Mutating a minibinder against a Stentor coeruleus glutaredoxin domain-containing protein

Target sequence: MGCQYSGYNNNDEIQTNISEPLIDIIKCQFEEYKVLVYSKSDCEDSQKVKQIFRQNDITFEYFEVDNMNEGPQLLVILQKITSRKNPPFVFIKGKFYGSSKEVKNGFASGELSKALLN

Starting binder: QSLEEKKEEVKKMGANVRFLFLKSLNEWFDFQKQGGEDKEEKKRLEAKAKAIEKKYKEYIRLKKELEKELQ

Computed backbone of the complex, before any changes:
């Protein structure tokens, strides 16, 4: 049983014309990180998301775009693919979940826990 | 190589492969917006994506090796 597309249920779904190696990379991300956060070190909303994950024992990885080589270019790319202006950009199972508002609301409603369990 | 240096090296590899992946994905979306008909550009993008896949798999291998050393 390998990685499959069945977990993608949003408008940012992977196109059928996307190159197969990119699809394979996305599948590998499911094996490495269930939760991935692109954040900014001086961003309060980024810290709130990390705190929510830590307080609830949710394993996650994060990258601070302001501390990365070519961080400004990466930010532009993230804004384009997520349609959001500001960090944090939260990805669950390789799919864009939202920013701090969506994480807070999803945790309060239980939808975030369901998305993590699958 | 110290354990701390190895941790930093692996972290940098991860950031690099994710940046390359997101950049390639963005180039693919731009290609589709331009009509997606240039066969040479398509081949270039596919070759780039394949090279990134290789780097990503190596990064995962090294990260798992490091995690075993930290246990």
């Amino acid at each position: 049983m390998g990685c499959q597309y069945s977990g993608y249920n949003n408008n940012d779904e992977i196109q059928t014309n996307i190159s197969e190696p990119l699809i394979d990379i996305i599948k590998c991300q499911f094996e490495e990180y269930k939760v991935l956060v692109y954040s900014k070190s001086d961003c309060e909303d980024s810290q709130k998301v990390k705190q929510i994950f830590r307080q609830n024992d949710i394993t996650f990885e994060y990258f601070e775009v302001d501390n990365m080589n070519e961080g400004p270019q990466l930010l532009v790319i993230l804004q384009k693919i997520t349609s959001r202006k500001n960090p944090p950009f939260v990805f669950i199972k390789g799919k864009f979940y939202g920013s701090s508002k969506e994480v807070k609301n999803g945790f309060a409603s239980g939808e975030l826990s369901k998305a993590l369990l699958n | 190589q110290s354990l701390e240096e190895k941790k930093e090296e692996v972290k940098k590899m991860g950031a690099n492969v994710r940046f390359l992946f997101l950049k390639s994905l963005n180039e693919w979306f731009d290609f589709q917006k331009q009509g997606g008909e240039d066969k040479e550009e398509k081949k270039r993008l596919e070759a780039k994506a394949k090279a990134i896949e290789k780097k990503y798999k190596e990064y995962i291998r090294l990260k798992k090796e490091l995690e075993k050393e930290l246990q």

All structures and binding changes here are computed predictions of how each variant meets the target, not measurements.

The first step is L25F, in the binder's first helix, and predicted affinity is lower than for the starting design, our initial reference. The leucine rests against I18 in a target loop, while with phenylalanine the model cannot place the binder reliably. Both side chains are hydrophobic, so the trouble may be the size and shape of the rigid ring. L25 stays.

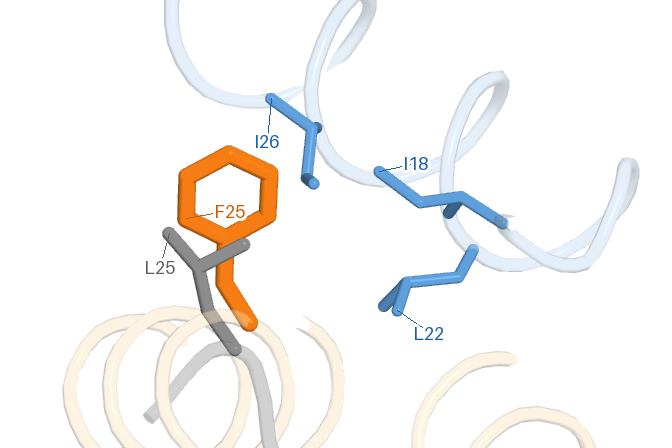
L25F near target I18, L22 and I26, with the old side chain in gray, the new one in orange and target residues in blue. Each close-up shows one of several predicted models, with close polar atoms joined by dashes; some don't hold up in repeat predictions, and the text doesn't count them.

K57V, in the second helix, leaves predicted affinity about the same. Neither lysine nor valine makes a lasting contact with the target in this pose. Elsewhere, binder L25 and F29 pick up target Y8, and binder N26 loses its hydrogen bond to target K80. Those changes may offset each other, and the reference keeps K57.

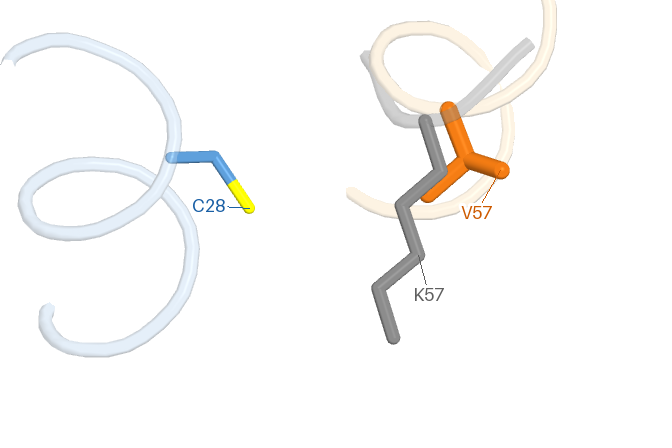
K57V shown with target C28.

With L25K, predicted affinity is lower. The hydrophobic contact between leucine and target I18 gives way to a complex with no dependable arrangement. Lysine would bring a charge to a nonpolar neighbor, and shielding a charge from water without a partner is costly. That is a likely reason, and the mutation is dropped.

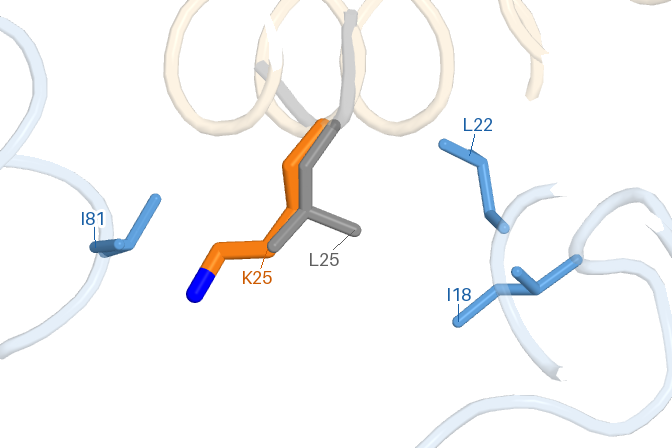
L25K laid onto the reference pose, with target I18, L22 and I81.

Next comes S24G in the first helix, which lowers predicted affinity. Serine only grazes target L22, yet the glycine variant has no clear binding pose. So small a contact hardly explains this. Glycine makes the backbone more flexible and may weaken the helix that presents the neighboring interface residues. S24 is retained.

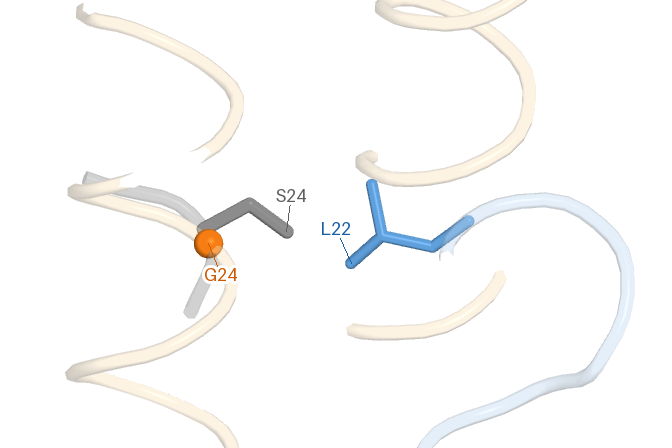
S24G shown with target L22.

E46M, in the second helix, also gives a lower predicted affinity. The glutamate just brushes S19 in the target loop, and with methionine the placement of the binder becomes uncertain. Swapping a charged side chain for a flexible hydrophobic one evidently does not suit this spot, and the reference is unchanged.

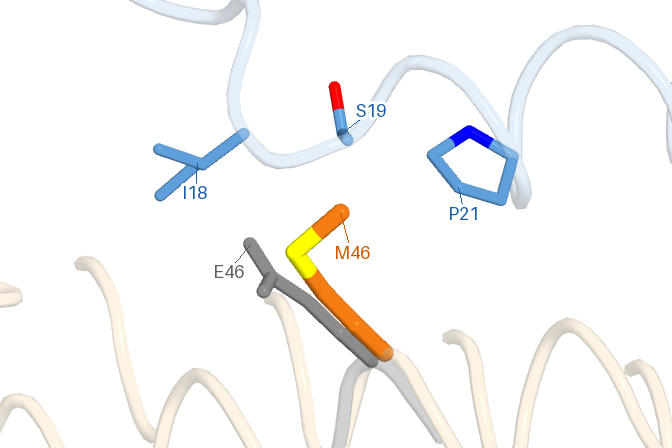
E46M shown with target I18, S19 and P21.

Predicted affinity is lower for E46W as well. In place of glutamate's faint touch on target S19, there is again no trustworthy pose. A large indole could crowd the loop, but the slimmer methionine had the same effect, so bulk alone is an unlikely explanation. This one is set aside.

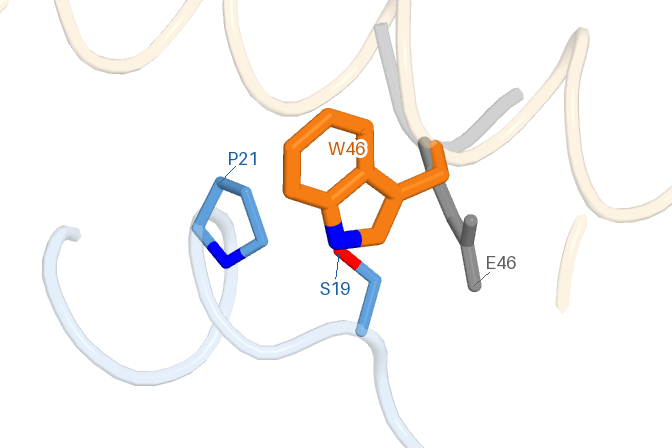
E46W shown with target S19 and P21.

The step to E46Q lowers predicted affinity too. Glutamine keeps nearly the shape of the glutamate that skims target S19, but the model still cannot settle on a complex. All three replacements remove the negative charge, which suggests that it matters, perhaps for the binder's own helices or its overall electrostatics. The contacts show no charged partner on the target to account for it. E46 stays.

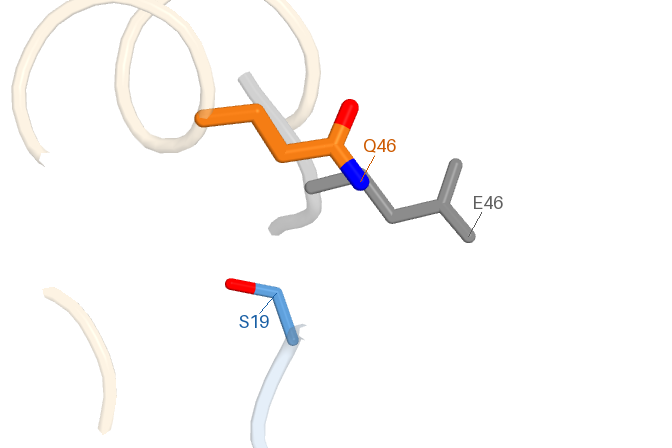
E46Q shown with target S19.

For L25I, predicted affinity is much higher. The binder shifts on the target, and where leucine met target I18, isoleucine lies against target L22, Q73 and I77. Binder L22 now meets target E70, binder N26 hydrogen bonds to that same glutamate, and binder F29 reaches target Q73. In exchange, binder F19 leaves target E70 and Q73, and binder F21 leaves target L22.

Isoleucine is the same size as leucine but branches closer to the backbone. Taken with the phenylalanine and lysine results, this suggests that the site prefers a compact aliphatic side chain of a particular shape, though the gain may come from the whole rearranged interface. The L25I design becomes the reference.

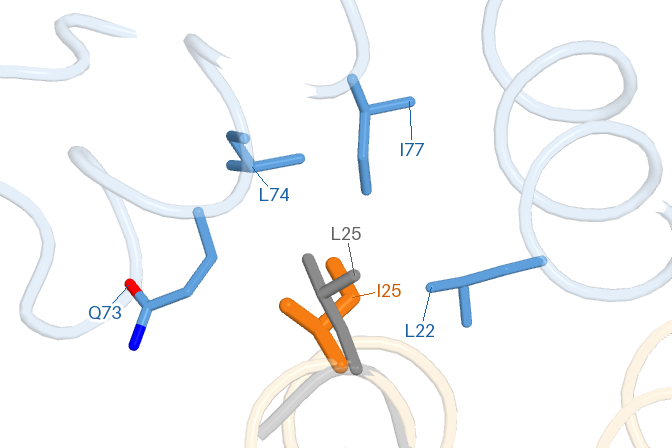
L25I with the old binder laid onto the new pose, showing target L22, Q73, L74 and I77.

On this new background, E46Q makes predicted affinity much lower. The glutamate now sits against target P21, and the glutamine variant once more lacks a reliable pose. Contact with a proline does not explain a need for charge, but the preference for glutamate has held in both backgrounds, and it is kept.

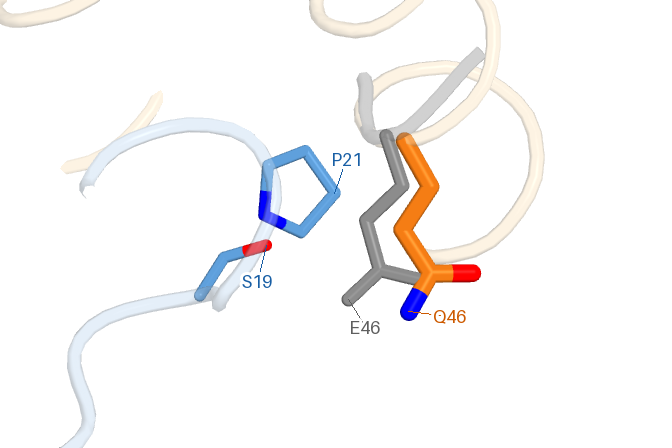
E46Q laid onto the reference pose, with target S19 and P21.

Changing the second helix with E53A yields a higher predicted affinity. The glutamate was pressed against target D24, putting two negative charges close together. Alanine only lightly touches target D24, I25 and C28, so relief of that repulsion is the likely benefit, and alanine also suits a helix. Binder F21 gains contact with target L22 and Q29, and binder Q32 with target T16, while binder K63 loses its salt bridge to target E32. The reference now carries both L25I and E53A.

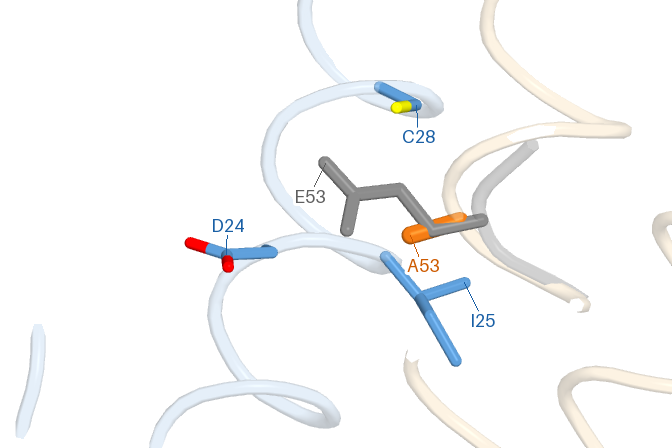
E53A shown with target D24, I25 and C28.

K33R, in the first helix, makes no real difference to predicted affinity. Lysine has no persistent target contact, whereas arginine forms a salt bridge with target E13. An ion pair at the edge of an interface often gains little, since water already solvates both charges well, and that may be the case here. The mutation is not carried forward.

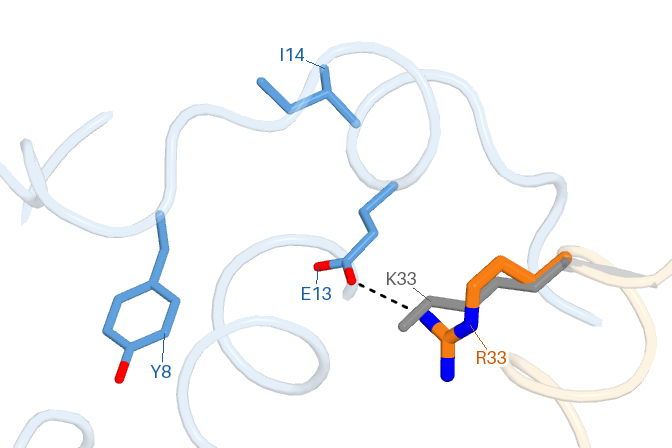
K33R shown with target Y8, E13 and I14.

Predicted affinity is essentially unchanged by S24A. Serine lightly touches target L22 and I25, and alanine grazes only target L22. Binder F21 loses target Q29 and binder F29 loses target T16, without apparent cost. The hydroxyl seems dispensable, which fits the idea that glycine's problem lay in the backbone. The reference keeps its serine.

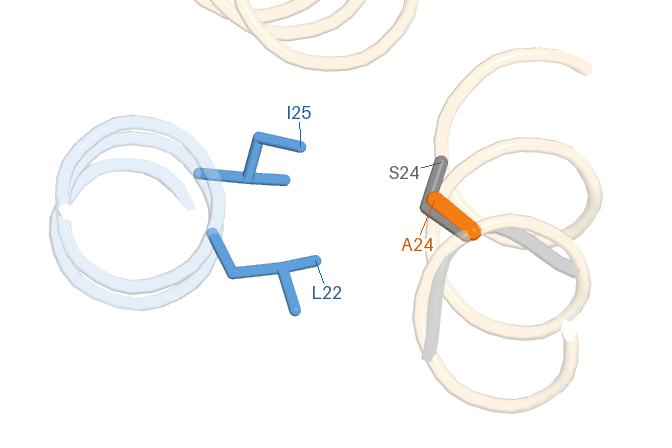
S24A shown with target L22 and I25.

With R18M in the first helix, predicted affinity holds about level. Arginine forms a salt bridge with target E32 and a hydrogen bond with target Y33, and methionine trades these for hydrophobic contact with target F63. Meanwhile binder K63 regains its salt bridge to target E32 in place of a backbone hydrogen bond, and binder A53 settles against target I25. Binder F21 loses target Q29, and binder Y56 loses its packing against target E32. The new contacts plausibly compensate for the old ones, and R18 remains.

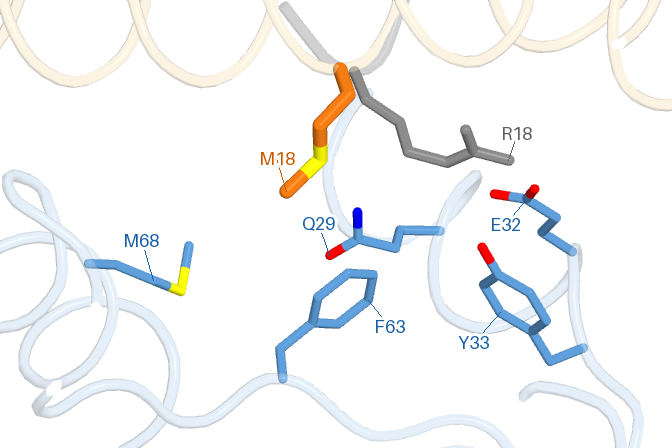
R18M shown with target Q29, E32, Y33, F63 and M68.

K57E brings a much lower predicted affinity. In the current pose the lysine lies against target C28, and with glutamate the model finds no convincing complex. That face of the target helix also carries D24 and E32, so an added negative charge may be repelled, much as E53 seemed to be. Valine was tolerated here, although in the earlier pose, which points more to a penalty for acid than to a need for lysine. K57 is kept.

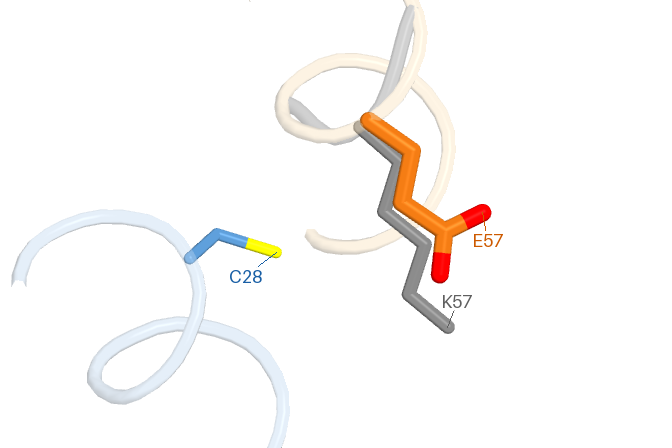
K57E laid onto the reference pose, with target C28.

S24M leaves predicted affinity roughly where it was. Methionine makes fuller contact with target L22 than serine's light touch on target L22 and I25, and binder A53 gains contact with target I25. There appears to be room for a longer side chain but little reward for it, so the reference stands.

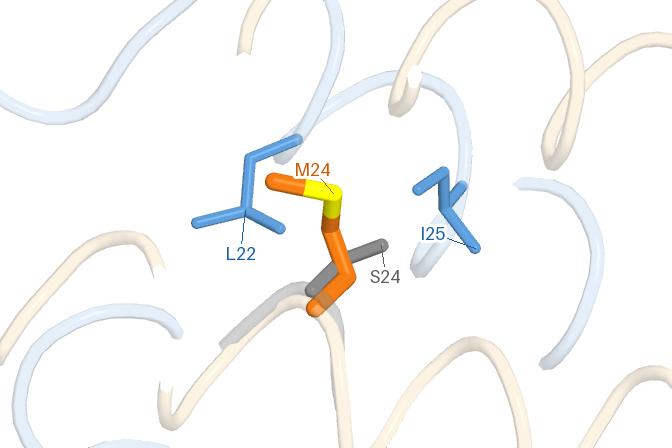
S24M shown with target L22 and I25.

After K33E, predicted affinity is about the same. Neither lysine nor glutamate holds a contact with the target. With arginine and a full charge reversal both tolerated, this position probably contributes little, and the mutation is not adopted.

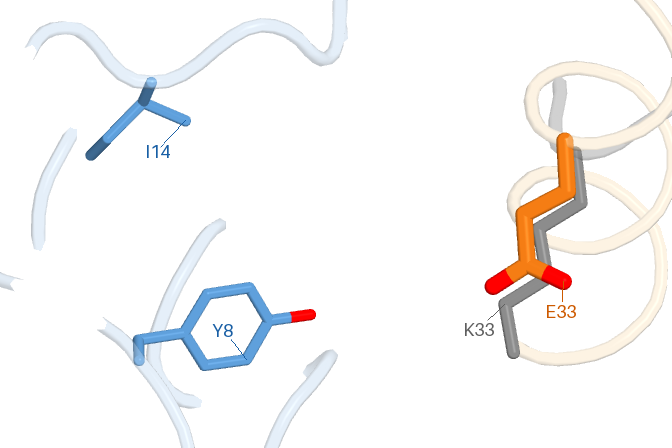
K33E shown with target Y8 and I14.

The best design overall carries L25I and E53A, with a confidently modelled interface and a much higher predicted affinity than the start.

Final binder: QSLEEKKEEVKKMGANVRFLFLKSINEWFDFQKQGGEDKEEKKRLEAKAKAIAKKYKEYIRLKKELEKELQ

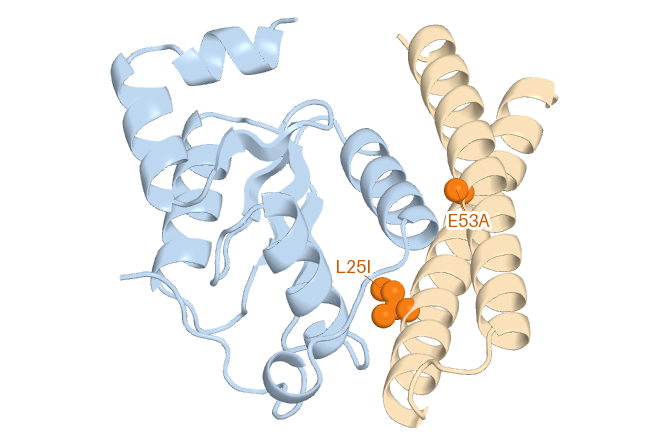
The whole final complex, with the target in pale blue, the binder in pale orange and the side chains that differ from the start as orange spheres.

For this target, the predictions favor a hydrophobic center on the binder's first helix. Position 25 does best as isoleucine, against target Q73 and I77. Around it, binder F21 covers target L22, I25, I26, Q29 and L74, binder W28 lies along the target's N17 to S19 loop, and binder F29 spans target T16, I18, V76 and I77. Polar groups border this center: binder N26 hydrogen bonds to target E70, and binder Y56, Y59 and K63 to target E32. Apart from position 25, these roles are read from the modelled structure and were not tested by mutation.

On the second helix, the predictions favor glutamate at 46, beside target P21, and a small neutral residue at 53, facing target D24. Lysine suits 57, by target C28. There is more freedom at binder position 18, which takes arginine or methionine, at 24, which takes serine, alanine or methionine, and at 33, which takes either charge. The things to avoid are an acid at 53 or 57, phenylalanine or lysine at 25, glycine at 24, and loss of the glutamate at 46.